Engineer: What surface does this minibinder cover on its target, the YlxP-like protein from Bacillota?

The target sequence is: MIIGCGRITLYLADGHSLKDKRRVLQSIISRMRSKFNVAVAEIADQDLWQKITLGIAVIGGNSAHAGSQLQAIIDWLEAEPRLRVGEVETEIL

The starting binder is: MSREIRRLLRDLEALAPYSLSAWAARAAILKGPPDDDEEIAREMRRVIRRAARRHRRRLGRILRAVQ

Predicted structure:
């Protein structure tokens, strides 16, 4: 088995509180889990309202499949109007 | 879940603040049911060893606690 991982920085396009951030984040995480076979969580910046750092992990049968899953998730996040995608770091383990 | 897998999951958890790969390995394994405990354990040990090599000085204290 091959594990792919990513650290994705996101910025809240609209909102003014940690409560607003957590509402949007909870929605994104739930939808991501529904659409992809992915492990996802906020792994840093929990105390910041505008910035989100997501960790993601996928399992693939090979490196190409794991990489394709990671890219599909990143593309899906880039389509989300409530967020801007910042830095993206990925690695195939 | 075997005792070795539980121990390795604790090791990965201790490394997770310092290693994306350790966090990711733990998160992936906990999300899905394991198909093969031996393959999973082998992959977990590989991730732990790689994290230790990358961050030898900073992780020395953590790795001793993990053993």
């Amino acid at each position: 088995m091959i594990i792919g991982c990513g650290r994705i920085t996101l910025y809240l396009a609209d909102g003014h509180s940690l409560k607003d951030k957590r509402r949007v984040l909870q929605s994104i995480i739930s939808r991501m889990r529904s659409k992809f076979n992915v492990a996802v969580a906020e792994i840093a910046d929990q105390d910041l309202w505008q910035k989100i750092t997501l960790g993601i992990a996928v399992i693939g049968g090979n490196s190409a499949h794991a990489g394709s899953q990671l890219q599909a998730i990143i593309d899906w996040l880039e389509a989300e109007p409530r967020l801007r995608v910042g830095e993206v770091e990925t690695e195939i383990l | 879940m075997s005792r070795e897998i539980r121990r390795l999951l604790r090791d990965l958890e201790a490394l997770a603040p310092y290693s994306l790969s350790a966090w990711a390995a733990r998160a992936a394994i906990l999300k899905g049911p394991p198909d093969d405990d031996e393959e999973i354990a082998r992959e977990m040990r590989r991730v732990i060893r790689r994290a230790a090599r990358r961050h030898r000085r900073r992780l020395g204290r953590i790795l001793r606690a993990v053993q």

Analyst: It covers a largely hydrophobic face of beta strands and the neighbouring loops, using its second and third helices. All structures and outcomes here are computed predictions, and real binding may differ.

Engineer: The first candidate changes binder Leu20 to Val and Glu39 to Asp. How does it compare with the baseline, our best design so far?

Analyst: Predicted affinity falls. Leu20 in helix 2 rests on target Cys5, Gly6 and Arg7, while Glu39 in helix 3 hydrogen-bonds to the backbone of target Met1. With both shortened, the binder has no reliable placement, and neither substitution can be blamed alone.

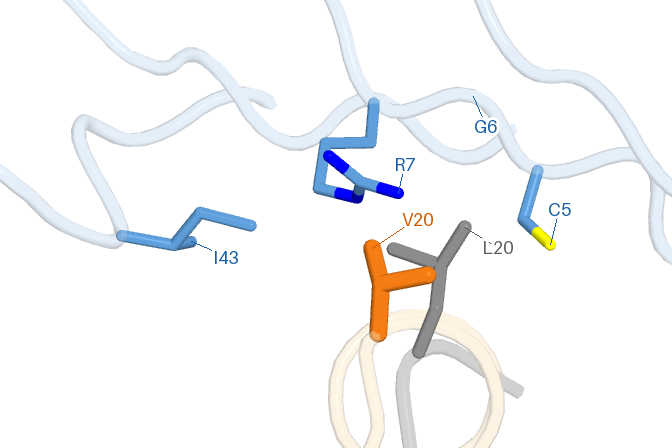
Binder Leu20 to Val beside target Cys5, Gly6 and Arg7, with the old side chain gray, the new one orange and target residues blue. These views use one predicted model apiece and draw its polar contacts as dashes; the description keeps to bonds found in a majority of the models.

Engineer: What about Ala24 to Glu with Ala25 to Tyr, in helix 2?

Analyst: The pair is predicted to impair binding. Ala24 sits against target Cys5, and Ala25 grazes target Ile3. The candidate's position is uncertain, but charge and bulk may fit poorly against this nonpolar patch.

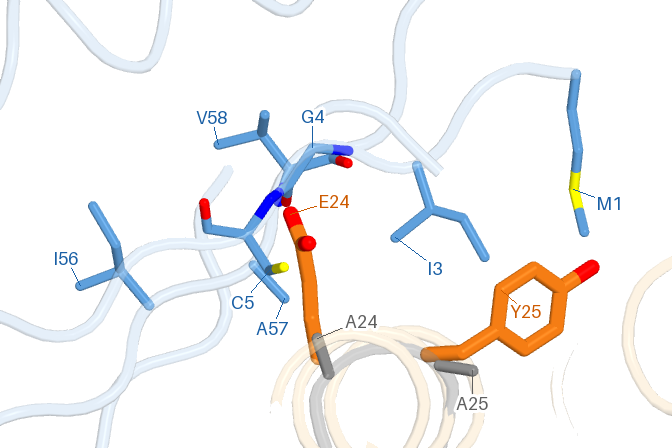
Ala24 to Glu and Ala25 to Tyr, overlaid on the earlier pose, near target Ile3 and Cys5.

Engineer: And Lys31 to Leu, further along that helix?

Analyst: Predicted affinity drops. Lys31 lies along target Asn37, Val38 and Ala39 and hydrogen-bonds to that asparagine. Leucine yields no dependable pose, perhaps because it lacks lysine's reach and polar tip.

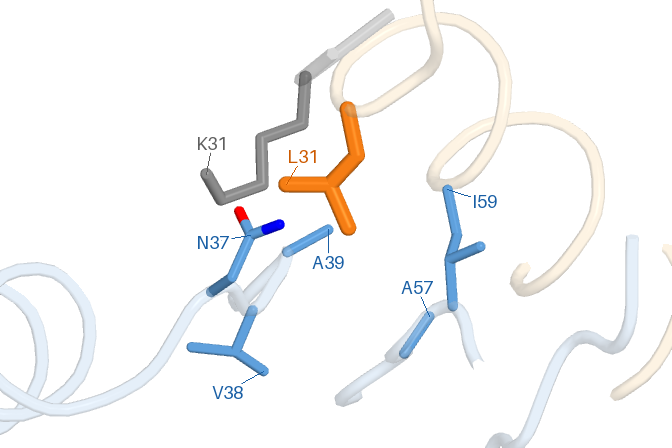
Lys31 to Leu beside target Asn37, Val38 and Ala39.

Engineer: What does Glu39 to Asp do alone?

Analyst: Predicted binding is about the same, so the baseline stays. The shorter side chain loses the hydrogen bond to target Met1. That bond seems dispensable, which points toward Val20 as the first candidate's problem.

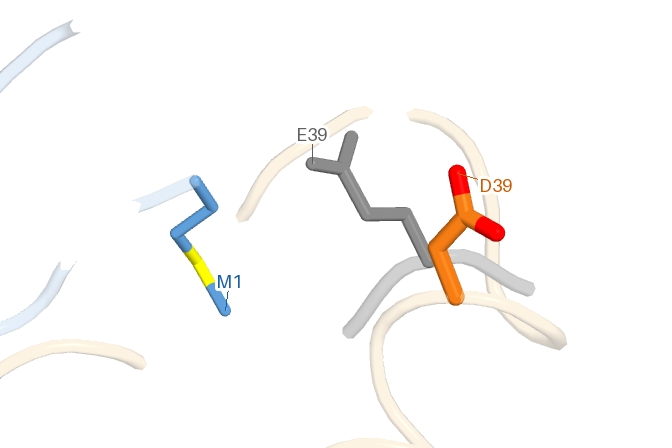
Glu39 to Asp near target Met1.

Engineer: How about Glu43 to Leu, in helix 3?

Analyst: It is predicted to improve binding and joins the baseline. Glutamate touches target Met1, whereas leucine settles on target Ile3. A nonpolar side chain probably suits this greasy patch better than a carboxylate, which prefers water.

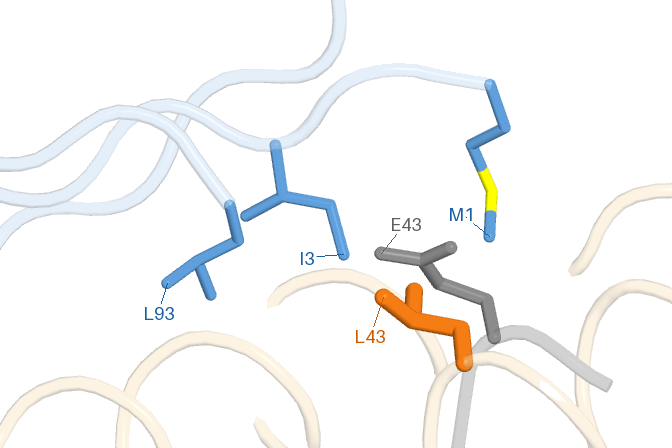
Glu43 to Leu among target Met1, Ile3 and Leu93.

Engineer: And Gly32 to Asn, in the loop after helix 2?

Analyst: Predicted affinity rises, and Asn32 is carried forward. Glycine only skims target Ile59, while asparagine hydrogen-bonds to target Asn37, plausibly securing the interface's polar edge.

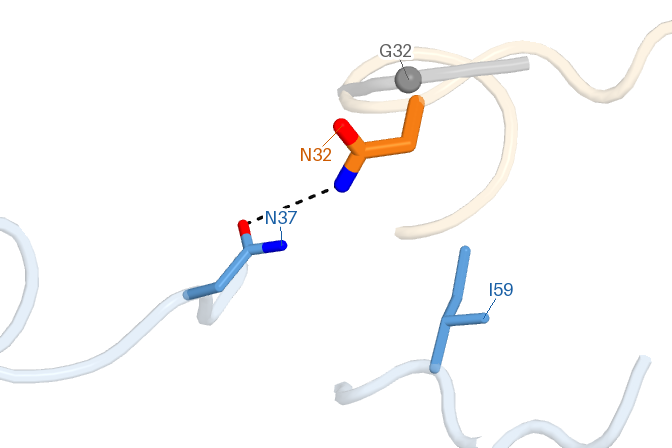
Gly32 to Asn beside target Asn37 and Ile59.

Engineer: What happens with Trp23 to Ile plus Lys31 to Met?

Analyst: Predicted affinity falls sharply. In helix 2, Trp23 spreads over target Val40, Ala41, Ile43, Gly55 and Ile56, and Lys31 lines target Asn37 through Ala39. The candidate cannot be placed with confidence. Isoleucine probably cannot cover what the broad ring does, though losing lysine's charged tip may also matter.

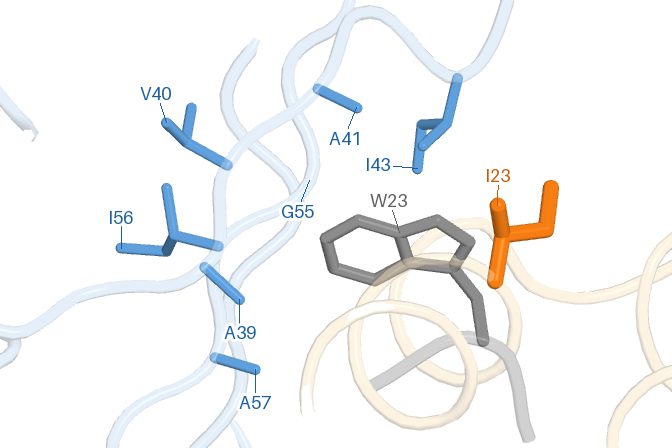
Trp23 to Ile, overlaid on the earlier pose, near target Val40, Ala41, Ile43, Gly55 and Ile56.

Engineer: And Ser21 to Tyr, early in helix 2?

Analyst: This is predicted to impair binding. Serine touches target Leu93; tyrosine also reaches target Cys5 and Glu91, and binder Glu39 and Leu43 gain packing against target Met1. The added contacts do not explain the decline.

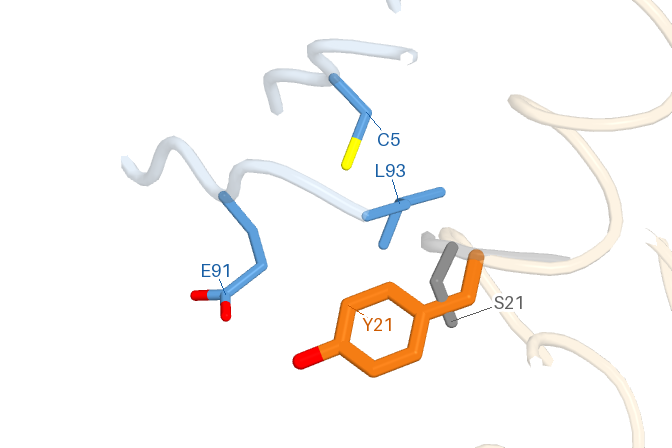
Ser21 to Tyr beside target Cys5, Glu91 and Leu93.

Engineer: What of Ala28 to Val, in the same helix?

Analyst: Predicted affinity holds level, so alanine stays. Valine keeps the contacts with target Ile3 and Ile59 and adds target Ala57. There seems to be room for a little more bulk, without reward.

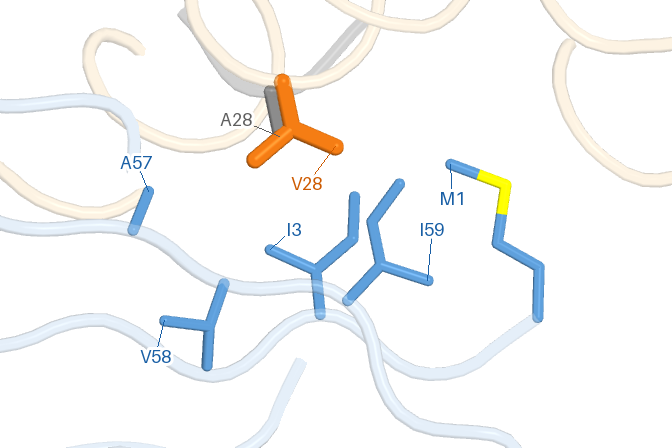
Ala28 to Val against target Ile3, Ala57 and Ile59.

Engineer: How does Ala25 to Gly fare?

Analyst: It is predicted to impair binding severely. Either residue only brushes target Ile3 and Leu93. Elsewhere, binder Lys31 loses its packing against target Asn37 and Ala39, while binder Leu43 and Arg50 pick up target Met1 and Leu93, respectively. Glycine's flexibility may destabilize helix 2, which carries much of the interface.

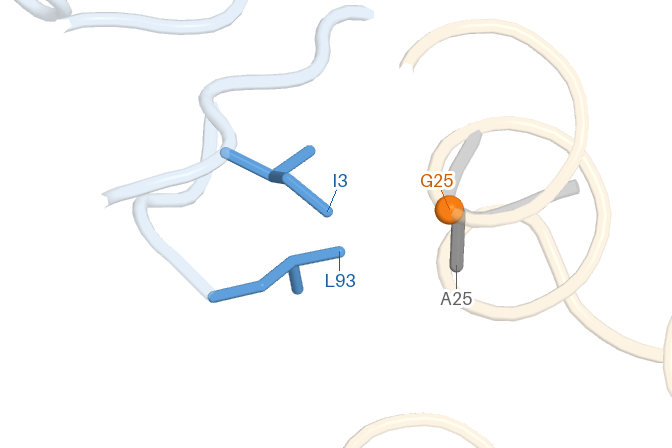
Ala25 to Gly near target Ile3 and Leu93.

Engineer: And Asn32 to Asp, back in the loop?

Analyst: Predicted binding is essentially unchanged, and Asn32 remains. Aspartate loses the hydrogen bond to target Asn37, but binder Lys31 trades its packing there for such a bond, which may compensate.

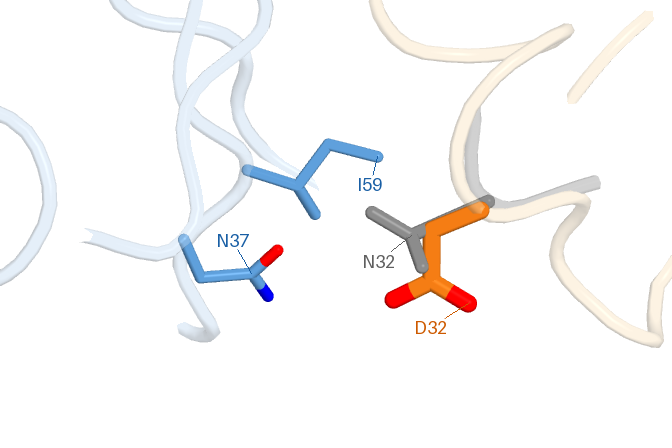
Asn32 to Asp beside target Asn37 and Ile59.

Engineer: What about Ile40 to Ala, in helix 3?

Analyst: Predicted affinity rises, making this the baseline. Isoleucine leans on target Met1, which alanine hardly reaches, but binder Glu39 and Leu43 now pack against that methionine. Removing bulk may let these neighbours settle closer.

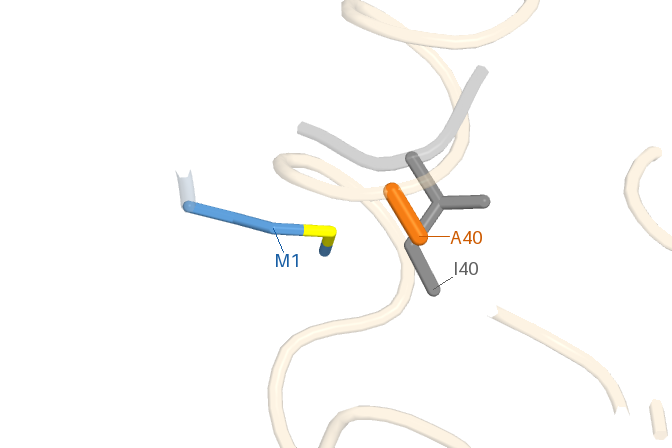
Ile40 to Ala near target Met1.

Engineer: And Leu20 to Phe together with Ala28 to Leu?

Analyst: Predicted affinity falls steeply. The baseline has Leu20 on target Cys5 through Arg7, and Ala28 on target Ile3 and Ile59. Enlarging both leaves no trustworthy pose, possibly because one or both prop helix 2 off the strands.

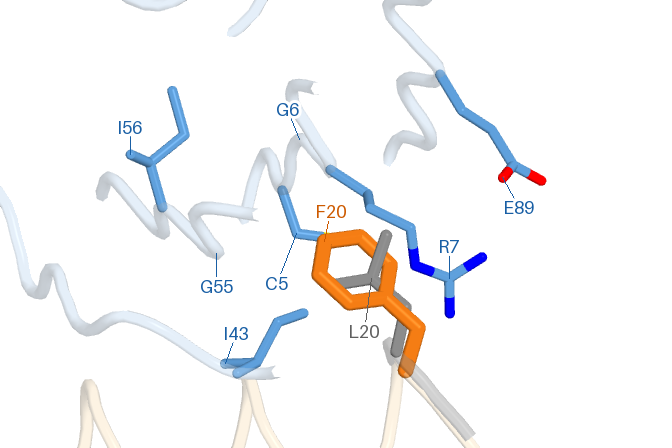
Leu20 to Phe near target Cys5, Gly6, Arg7 and Ile43.

Engineer: What comes of Ser21 to Pro with binder Leu59 to Phe?

Analyst: Together they are predicted to improve binding, and both are kept. Proline touches target Leu93, as serine does, while binder position 59, in helix 4, has no lasting target contact either way. Proline might stiffen the start of helix 2, or phenylalanine might help the fold, but their effects are not separated.

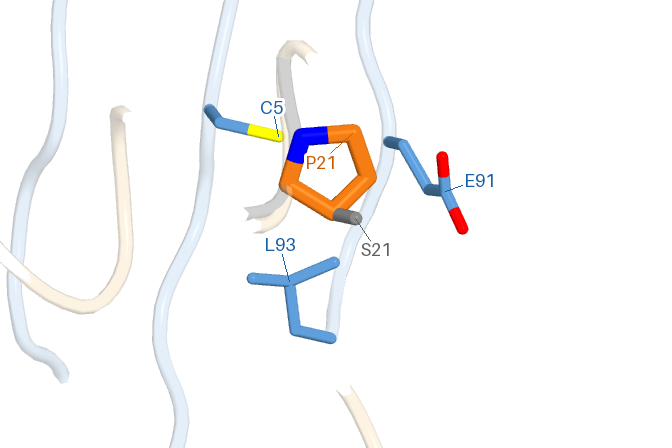
Ser21 to Pro beside target Cys5, Glu91 and Leu93.

Engineer: How about Leu20 to Ser?

Analyst: Predicted affinity declines. Leucine's packing gives way to glancing contact with target Cys5, Arg7 and Ile43, and binder Asn32 swaps its hydrogen bond to target Asn37 for contact with target Ile59. Serine probably offers too little nonpolar surface.

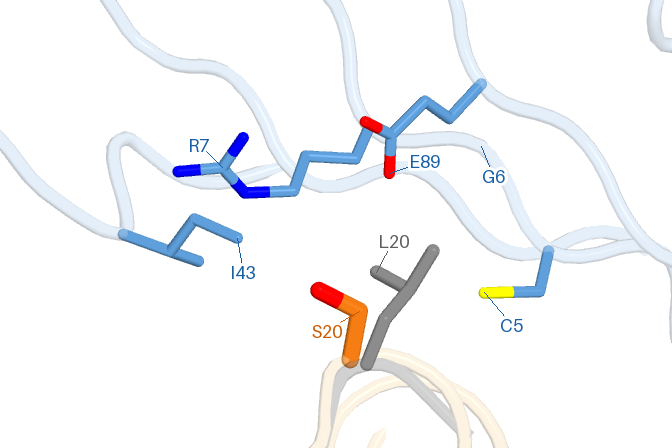
Leu20 to Ser near target Cys5, Arg7 and Ile43.

Engineer: And Ala25 to Ile?

Analyst: Predicted binding hardly moves, so the baseline stands. Isoleucine turns a faint touch on target Ile3 into packing, and binder Leu43 reaches target Leu93, but binder Ile29 and Pro34 lose target Met1. The gains and losses may cancel.

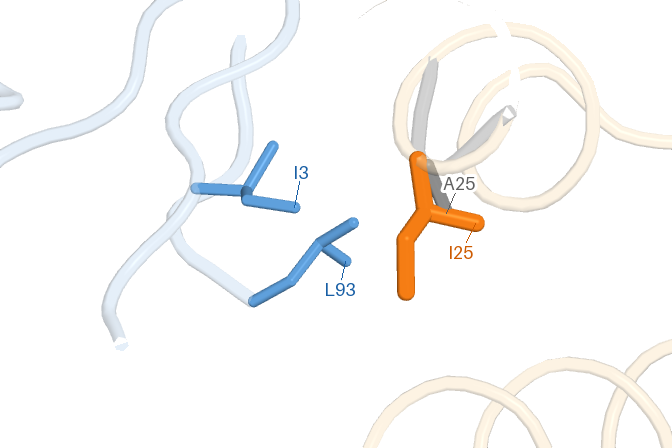
Ala25 to Ile beside target Ile3 and Leu93.

Engineer: What does Leu20 to Phe do by itself?

Analyst: Predicted affinity is about even, and leucine stays. The ring keeps leucine's contacts and adds target Ile43 and Gly55, while binder Ile29 shifts from target Met1 to Ile3. This suggests the earlier pair suffers from Leu28, alone or combined with Phe20.

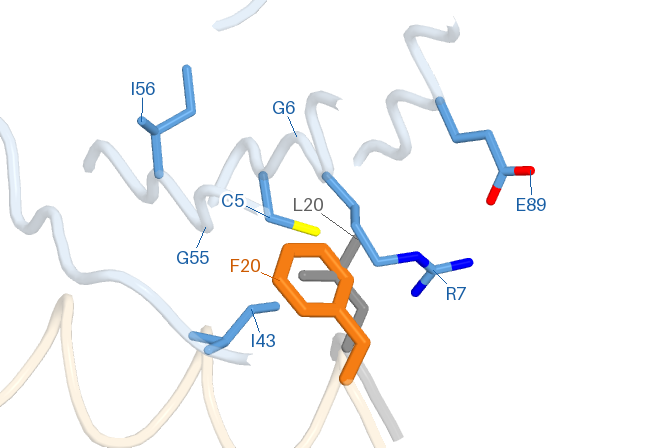
Leu20 to Phe among target Cys5, Gly6, Arg7, Ile43 and Gly55.

Engineer: And Leu20 to Thr?

Analyst: Predicted binding is comparable, so leucine is retained. Threonine gives up target Gly6 but meets target Cys5, Arg7 and Ile43, hydrogen-bonding to the arginine. Binder Pro21 and Asn32 also gain target Cys5 and Ile59, respectively. The bond may offset the smaller size, an option that similarly shaped valine lacks.

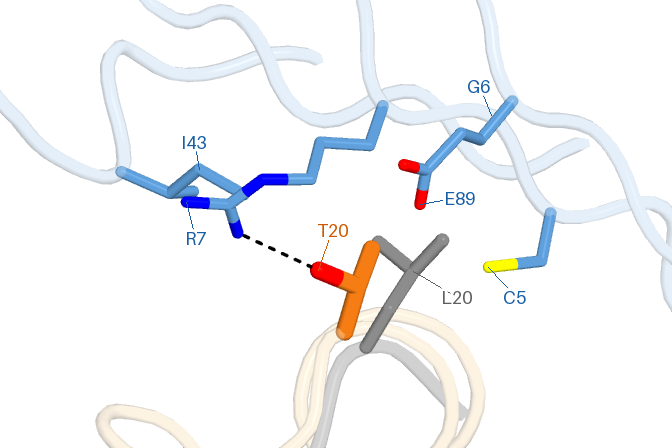
Leu20 to Thr beside target Cys5, Arg7 and Ile43.

Engineer: Which design is best overall?

Analyst: The one combining Ser21 to Pro, Gly32 to Asn, Ile40 to Ala, Glu43 to Leu and Leu59 to Phe. Its predicted binding is far better than the starting binder's, with a confidently modelled interface.

Its sequence is: MSREIRRLLRDLEALAPYSLPAWAARAAILKNPPDDDEEAARLMRRVIRRAARRHRRRFGRILRAVQ

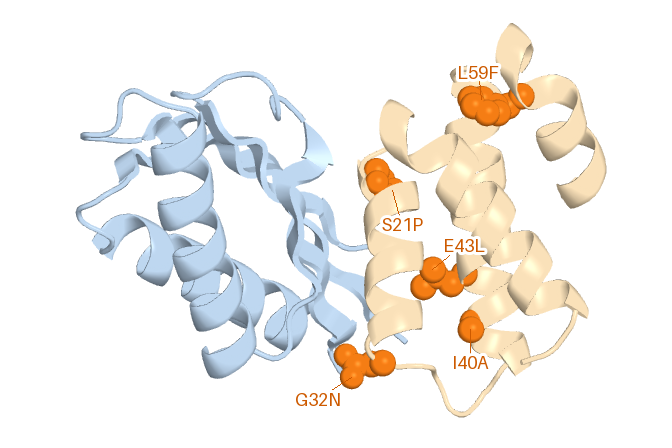
The whole final complex, with the target pale blue, the binder pale orange and side chains that differ from the start as orange spheres.

Engineer: So what does this target want from a binder?

Analyst: The predictions favor a stable helix laying nonpolar side chains across the strands. Binder Trp23 covers the patch around target Ile43, and position 20 takes leucine, phenylalanine or threonine beside target Cys5 and Arg7. Small residues suit binder positions 24 and 28, and Pro21 fits, though it appears only alongside Phe59.

Near target Met1 and Ile3, they favor nonpolar Leu43 with small Ala40 in the binder. At the rim, binder Lys31 and a polar residue at 32 meet target Asn37, while binder Arg50 keeps an untested salt bridge to target Glu91.

In the binder, they disfavor glycine at 25, serine and probably valine at 20, tyrosine at 21, and leucine at 31 and probably 28. Glu24 with Tyr25, and Ile23 with Met31, are disfavored as pairs. Extra contacts alone do not reliably raise predicted affinity.